# Mutating a nanobody against ribosomal protein eL18

The nanobody covers a mostly helical surface of eL18, a protein of the large ribosomal subunit, here from a Micrarchaeota archaeon. The patch mixes charged and nonpolar side chains and extends onto a short loop and a nearby strand.

Target: MKKSKFRGPENAELKALVAMLEKTARKSHSGVWATVAEFLQKPARVKKNKAVNLYKLEKIAKDGDTIVVPSVLLGVGELKKKITVAAFKASKSAREKLGKNLISVREMAEKNPEGKKVRIILG

Starting nanobody: QVQLVESGGGLVQVGGSLRLSCVVSGSISFIGLVGWYRQAPGKRREMVADIVSSGSTDYAGSVKGRFTISRDNAKKTSYLQMNNVKPEDTGVYYCRLMQLSSYWGQGTQVTVSS

A model of the two together, with the target as the first chain:
Amino acid sequence: MKKSKFRGPENAELKALVAMLEKTARKSHSGVWATVAEFLQKPARVKKNKAVNLYKLEKIAKDGDTIVVPSVLLGVGELKKKITVAAFKASKSAREKLGKNLISVREMAEKNPEGKKVRIILG
Amino acid sequence: QVQLVESGGGLVQVGGSLRLSCVVSGSISFIGLVGWYRQAPGKRREMVADIVSSGSTDYAGSVKGRFTISRDNAKKTSYLQMNNVKPEDTGVYYCRLMQLSSYWGQGTQVTVSS
Repeated sequence: MKKSKFRGPENAELKALVAMLEKTARKSHSGVWATVAEFLQKPARVKKNKAVNLYKLEKIAKDGDTIVVPSVLLGVGELKKKITVAAFKASKSAREKLGKNLISVREMAEKNPEGKKVRIILG
Repeated sequence: QVQLVESGGGLVQVGGSLRLSCVVSGSISFIGLVGWYRQAPGKRREMVADIVSSGSTDYAGSVKGRFTISRDNAKKTSYLQMNNVKPEDTGVYYCRLMQLSSYWGQGTQVTVSS
């Protein structure tokens, strides 16, 4: 497979995140972070097409869940369940509705390098 | 369900080359972290090499410079190219996927003879 699909400043941040997640997966033997890293390398349209709205999280999550959305988190619907969400990108509405319950993918991987009990959710 | 099938093992002379393949079958959207491990008689199964989706690799010191791991995501296949093999490379070689679950193949025997 050809390497390096990243160019430009925004792609540099994505490239760094992918590298960090792959290092974490190797060091901590984490399939979750290896899988997230693999998804993040897909084209932007794939990530957009797999966007997740809050109503989907409300439907499928349970209180106490830890969830990573490697695509885009959108703010349609309400989320009343007490969960922690990491998103690669989030709409302004999603950020406002989740507040402190939304963290970065980098932060979640740093705090939970083994990926224990982390659920990957896509649209 | 996910299945891993190793192939390419066999008898190889010291200093020779051998290429192992690991084909992933089943309904799978992601491959994850791919690793090759080996187990010699009476010893623990040990990591030989691994490769992440970006193509970045890591190797055990004993094989570095002689073995090359690669992956073809379109074919859902990983390869282990073994060059300049030594008697201590003898053992059963296993591929492993680490994604949401950990999956192992059945193994393929490599025997290095003089």

Numbering is sequential along each chain, without an antibody scheme. At the start, CDR1 lies against target Thr35, Glu38, Phe39 and Lys42, CDR2 faces target Glu22, Arg26 and Gln41, and CDR3 reaches target His29 and Ile120.

All structures and binding changes here are computed predictions, with nothing measured at the bench. Each mutant is compared with the parent, the best design up to that point.

## Phe30 to Arg, Asp58 to Tyr

With Phe30 to Arg and Asp58 to Tyr, the nanobody is predicted to bind far worse. In the parent, Phe30 of CDR1 rests on target Thr35, Glu38, Phe39 and Lys42, and Asp58 of CDR2 lies against target Arg26. The mutant has no reliable pose. Trading a ring for a positive charge near that lysine may be costly, but the two mutations cannot be separated.

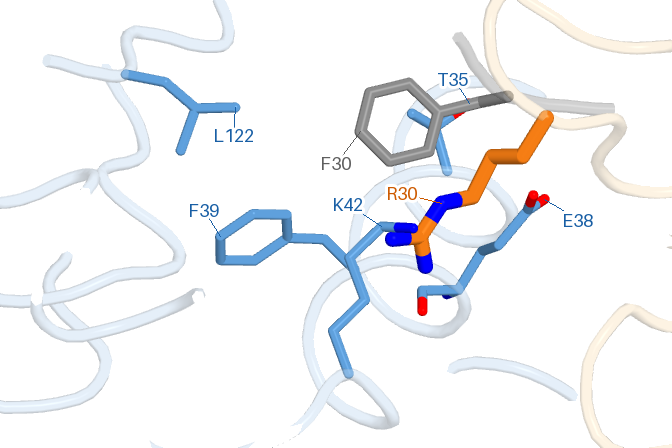
Phe30 to Arg overlaid on the parent's pose, with the old side chain gray, the new one orange, and target Thr35, Glu38, Phe39 and Lys42 blue. Dashes in these pictures mark polar contacts in a single prediction; the description keeps to bonds found in a majority of the models.

## Ser54 to Gly

Ser54 to Gly has a strongly negative predicted effect. This CDR2 serine hydrogen bonds to target Glu22 through both backbone and side chain, and the glycine mutant cannot be placed with confidence. Glycine removes the hydroxyl and loosens the backbone, probably weakening the hold on the carboxylate.

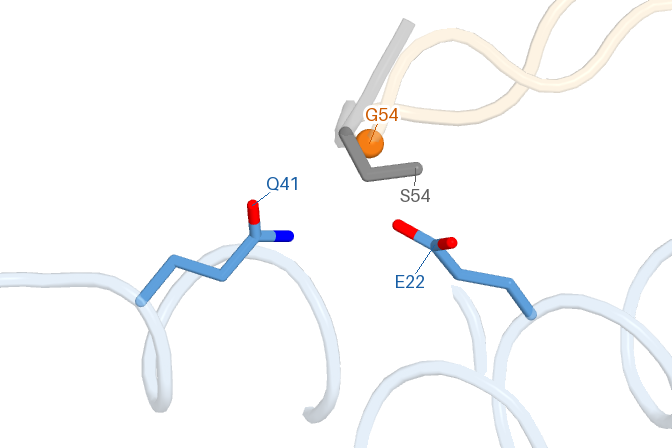
Ser54 to Gly beside target Glu22 and Gln41.

## Leu100 to Ile

Leu100 to Ile leaves predicted binding essentially unchanged. Both isomers pack against target Ile120, so this CDR3 contact seems indifferent to where the side chain branches. The parent keeps leucine.

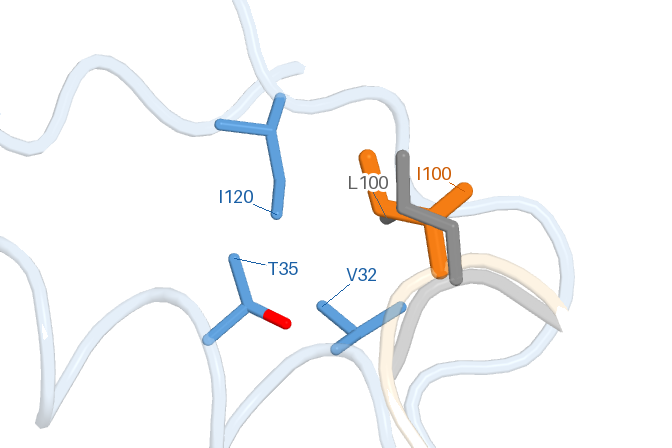
Leu100 to Ile near target Val32, Thr35 and Ile120.

## Asp58 to Asn, Met98 to Arg

The mutant combining Asp58 to Asn and Met98 to Arg is predicted to bind better, and becomes the parent. In CDR3, methionine's packing on target His29 gives way to a hydrogen bond from arginine to the backbone of target Ser28. A long hydrogen-bond donor plausibly suits that loop.

Asn58 only grazes target Arg26, and the contacts around that arginine shift: binder Val52 now packs against it and binder Ser56 adds a hydrogen bond, while binder Asp50 loses its packing but keeps its salt bridge. Either mutation could account for the gain.

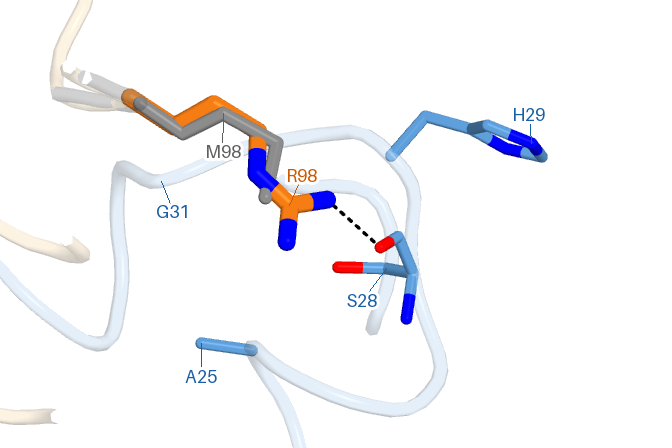
Met98 to Arg with target Ala25, Ser28, His29 and Gly31.

## Leu100 to Phe

For Leu100 to Phe, the predicted effect is negative. The ring keeps the contact with target Ile120 and adds target Thr35, while binder Arg98 gains packing on target Ser30. These additions do not explain the loss, though a rigid ring may fit less comfortably than leucine or isoleucine.

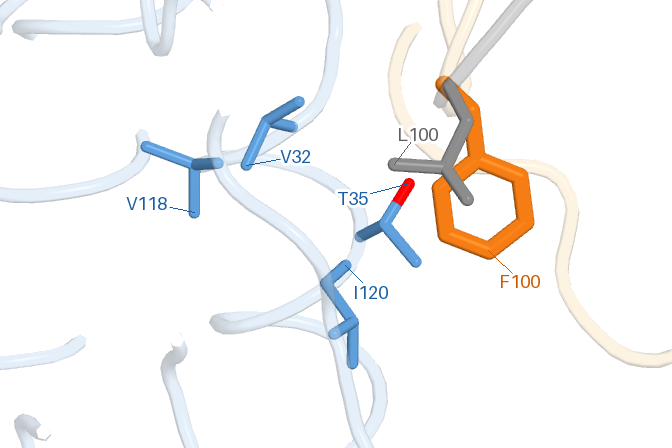
Leu100 to Phe among target Val32, Thr35, Val118 and Ile120.

## Phe30 to Glu, Leu33 to Tyr

Phe30 to Glu together with Leu33 to Tyr is predicted to bind much worse. The parent's Phe30 covers target Thr35, Glu38, Phe39, Lys42 and Leu122, while its Leu33 only brushes target Ala25 and Ala34. No dependable pose emerges. Glutamate would bring like charge toward target Glu38, and tyrosine may crowd the helices, so both are suspects.

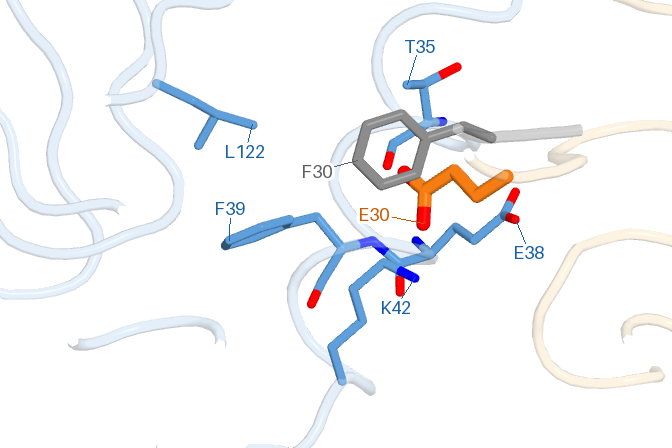
Phe30 to Glu overlaid on the parent's pose, by target Thr35, Glu38, Phe39 and Leu122.

## Ser56 to Arg, Arg98 to Tyr

The predicted effect of Ser56 to Arg with Arg98 to Tyr is sharply negative. Both mutations replace hydrogen-bonding residues: Ser56 bonds to target Arg26, and Arg98 to the backbone of target Ser28. The mutant's placement is uncertain, but one arginine facing another could repel, and tyrosine may not reproduce the bond to the loop.

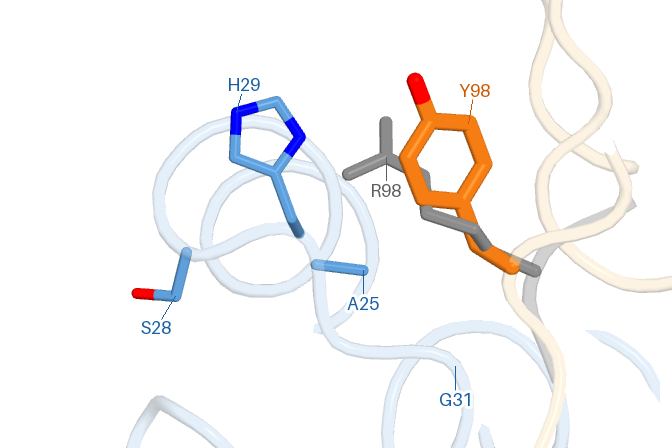
Arg98 to Tyr beside target Ser28, His29 and Gly31.

## Ile31 to Gly, Arg98 to Gln

Pairing Ile31 to Gly with Arg98 to Gln makes predicted binding far worse, and leaves no trustworthy pose. Binder Ile31 bonds to target Glu38 through its backbone, which glycine could do in principle, though perhaps from a floppier CDR1. Glutamine, shorter than arginine, may fall short of target Ser28. Neither explanation is isolated here.

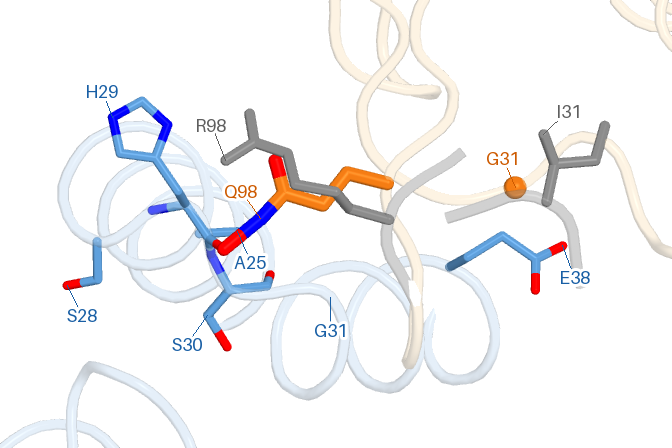
Ile31 to Gly and Arg98 to Gln with target Ser28, His29 and Glu38.

## Gln99 to Ser

Gln99 to Ser has a large positive predicted effect, and this mutant is the new parent. Gln99 of CDR3 forms backbone-to-backbone hydrogen bonds with target Gly31 and Val32, whereas serine only lightly touches those residues and target Thr35. Binder Leu100 shifts its packing from target Ile120 to Thr35, and binder Phe30 leaves target Lys42.

The lost bonds make the gain hard to explain from contacts alone. One possibility is that the smaller side chain lets CDR3 settle more favorably against the helix.

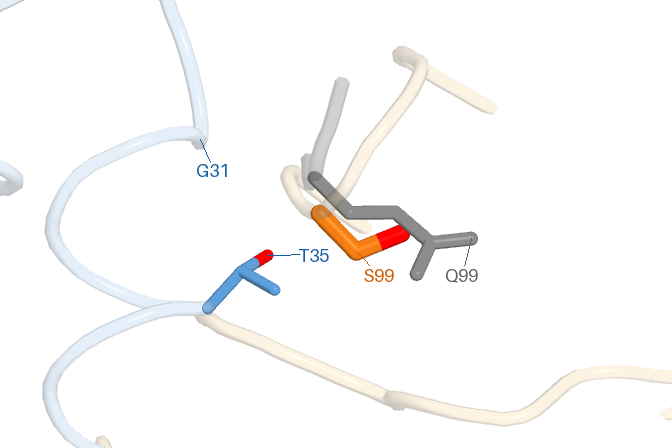
Gln99 to Ser next to target Gly31 and Thr35.

## Gly32 to Arg

With Gly32 to Arg, the mutant is predicted to bind far worse. Binder Gly32 in CDR1 hydrogen bonds to target Glu38 through its backbone, and the mutant finds no convincing pose. Although arginine complements glutamate in charge, so close an approach may leave little room for a side chain.

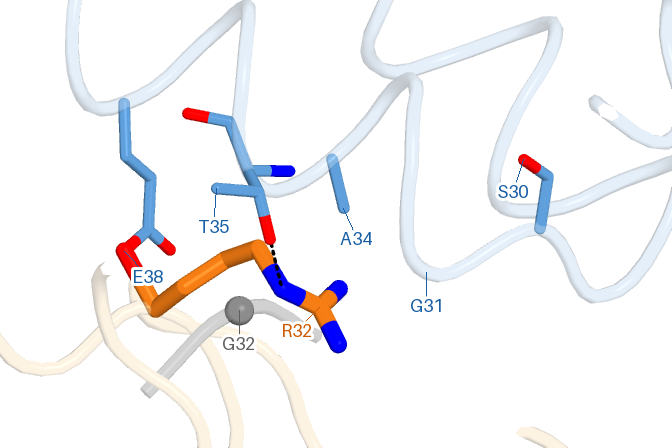
Gly32 to Arg near target Ala34, Thr35 and Glu38.

## Ser54 to Trp

Ser54 to Trp is strongly negative in its predicted effect. The serine's hydrogen bonds to target Glu22 give way to an unresolved pose. Since both glycine and tryptophan fare badly, the likely requirement is a compact hydroxyl.

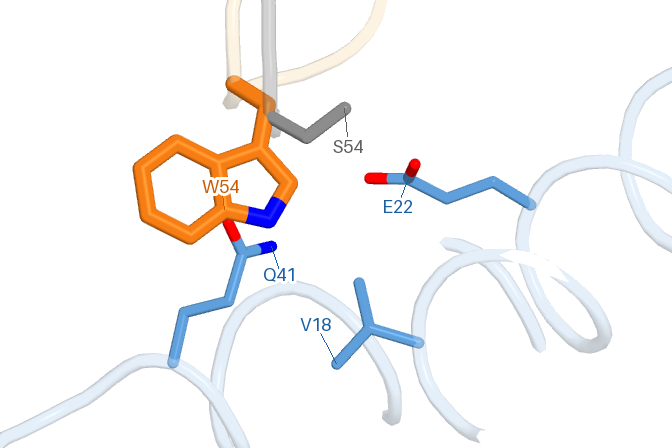
Ser54 to Trp overlaid on the parent's pose, by target Val18, Glu22 and Gln41.

## Ser54 to Asn, Arg96 to Lys

A mutant carrying Ser54 to Asn and Arg96 to Lys is predicted to bind much worse, with no reliable placement. Asparagine can donate hydrogen bonds, but may not match serine's geometry at target Glu22. Arg96 of CDR3 makes only glancing contact with target His29, so position 54 is the likelier cause, although an effect of the lysine remains possible.

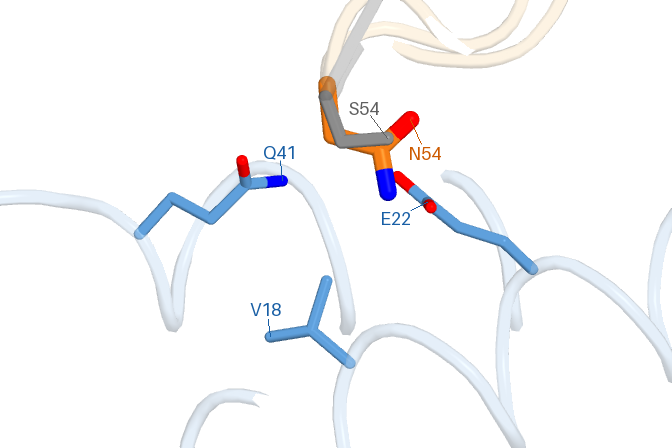
Ser54 to Asn overlaid on the parent's pose, by target Val18, Glu22 and Gln41.

## Phe30 to Ser, Val52 to Ile

Predicted binding is far worse after Phe30 to Ser and Val52 to Ile, and the pose is uncertain. Serine is too small to replace the ring on target Thr35, Glu38 and Phe39. Binder Val52 sits against target Glu22 and Arg26, where an extra carbon might also disturb CDR2.

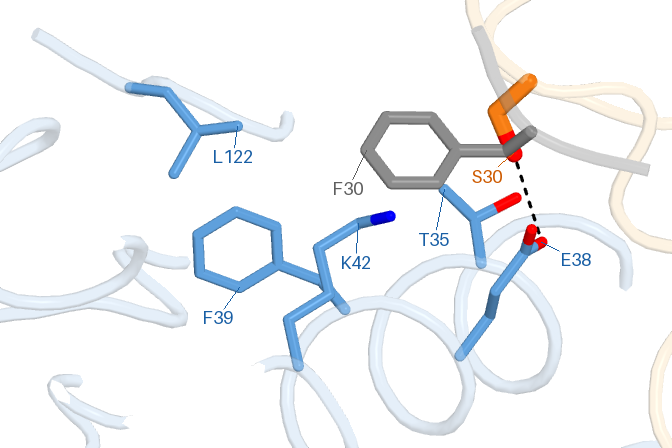
Phe30 to Ser facing target Thr35, Glu38 and Phe39.

## Ser56 to Ala, Arg98 to Ser

Ser56 to Ala plus Arg98 to Ser has a negative predicted effect. Ala56 loses the hydrogen bonds to target Arg26, and binder Asp50 loses its salt bridge to the same residue. Ser98 bonds to the backbone of target Gly31 instead of Ser28. New packing by binder Leu33 on target His29 and binder Leu100 on target Ile120 apparently does not compensate for the polar losses.

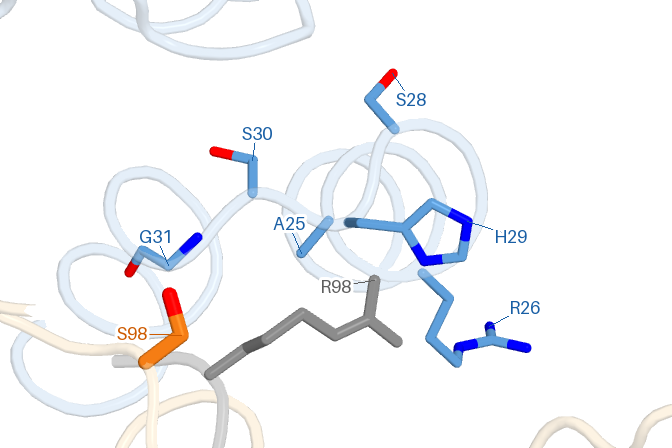
Arg98 to Ser with target Arg26, Ser28, His29 and Gly31.

## Ser53 to Glu, Ser54 to Val

Combining Ser53 to Glu and Ser54 to Val gives a nanobody predicted to bind far worse. The parent's Ser53 hydrogen bonds to target Glu22 and Gln41 and lies against target Glu38. No credible pose is found, but glutamate would add negative charge between two carboxylates, and valine lacks the hydroxyl that Ser54 offers target Glu22.

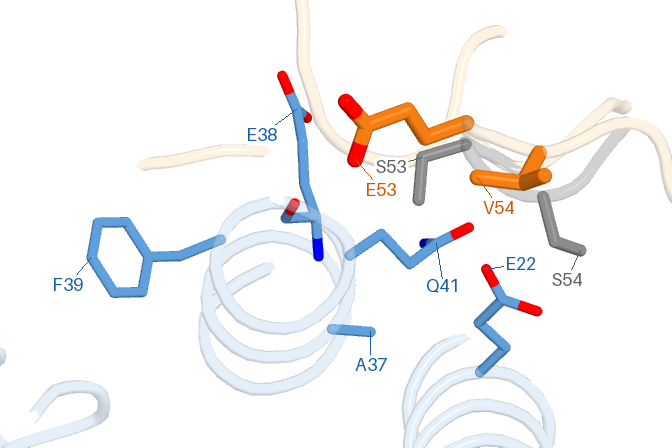
Ser53 to Glu and Ser54 to Val overlaid on the parent's pose, by target Glu22, Glu38 and Gln41.

## Gly32 to Asn

The predicted effect of Gly32 to Asn is large and negative. Asparagine keeps the backbone bond to target Glu38, packs on target Ala34 and Thr35, and hydrogen bonds to the threonine. Binder Phe30 also regains target Lys42, and binder Ser99 forms a backbone bond with target Gly31. The added contacts do not explain the decline. As with arginine, a side chain here may strain the loop or its fit to the helix.

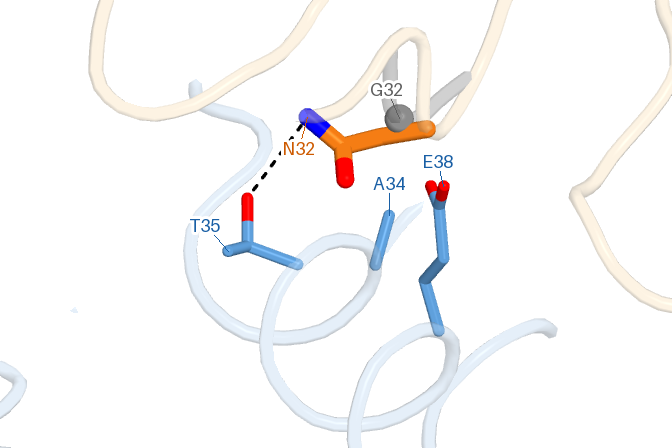
Gly32 to Asn against target Ala34, Thr35 and Glu38.

## Leu33 to Tyr, Leu100 to Phe

With Leu33 to Tyr and Leu100 to Phe, the mutant is predicted to bind much worse. Leu33, which packs on target Arg26 in this parent, becomes a tyrosine that packs against and hydrogen bonds to target His29. Phe100 touches target Thr35 and Ile120 but lacks leucine's backbone bond to the threonine.

Binder Arg98 gains a bond to the backbone of target His29, yet target Arg26 loses its salt bridge with binder Asp50 and its hydrogen bonds with binder Ser56. That disruption may explain much of the decline, though phenylalanine alone was also unfavorable in an earlier parent.

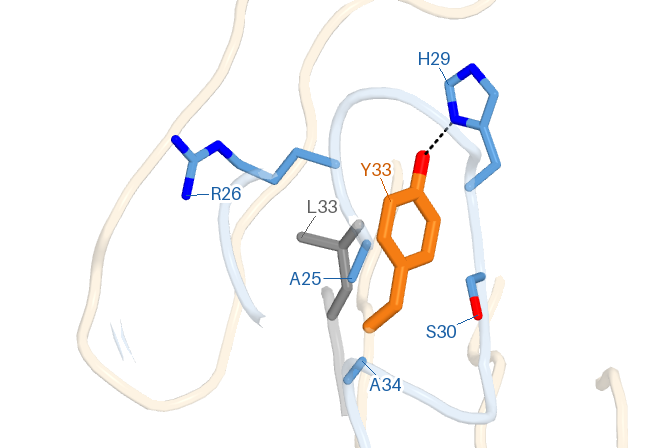
Leu33 to Tyr near target Ala25, Arg26 and His29.

## Phe30 to Lys

Phe30 to Lys has a strongly negative predicted effect. Lysine still lies along target Thr35, Glu38 and Phe39, but brings its charge close to target Lys42. Binder Ser99 gains backbone bonds to target Gly31 and Val32, and binder Leu100 regains target Ile120, without rescuing the mutant. Repulsion may contribute, but loss of the ring is what all the position 30 mutants share.

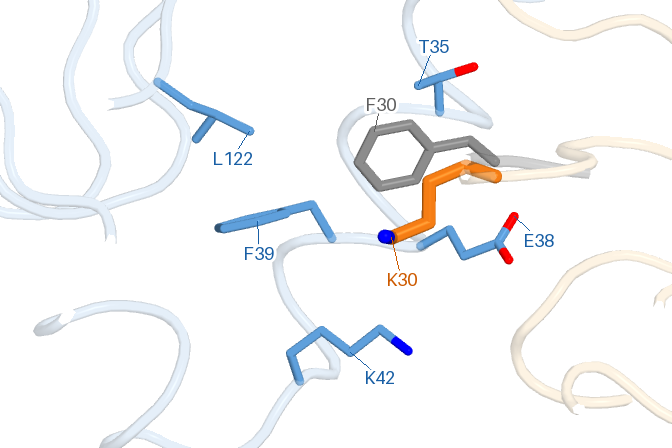
Phe30 to Lys with target Thr35, Glu38, Phe39 and Lys42.

## The best design

The best design carries Asp58 to Asn, Met98 to Arg and Gln99 to Ser. It is predicted to bind far better than the starting nanobody, with a confidently modelled interface.

Final nanobody: QVQLVESGGGLVQVGGSLRLSCVVSGSISFIGLVGWYRQAPGKRREMVADIVSSGSTNYAGSVKGRFTISRDNAKKTSYLQMNNVKPEDTGVYYCRLRSLSSYWGQGTQVTVSS

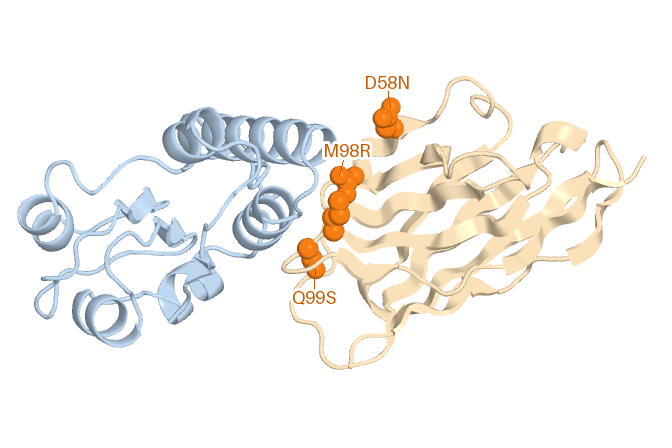
The final complex, with the target pale blue, the nanobody pale orange, and side chains that differ from the start as orange spheres.

## What this target wants from a binder

In CDR1, the predictions favor an aromatic Phe30 over target Thr35, Glu38 and Phe39, with the backbone of binder Ile31 and Gly32 bonding to target Glu38. Position 32 does best without a side chain.

In CDR2, they favor small hydroxyls at binder Ser53 and Ser54 for target Glu22, with the clearest evidence at 54. Target Arg26 is best held by a salt bridge from binder Asp50, hydrogen bonds from binder Ser56, and packing from binder Leu33, Val52 and Asn58.

In CDR3, the favored residues are Arg98 reaching the backbone of target Ser28, a small Ser99, and an aliphatic Leu100 against target Thr35. Support for Asn58 and Arg98 comes only from paired mutations.

The predictions argue against charge at binder position 30, a ring at 100, replacing Gly32 or Ser54, and disturbing the network around target Arg26. Extra contacts alone are a poor guide, since several mutants gain them and are still predicted to bind worse.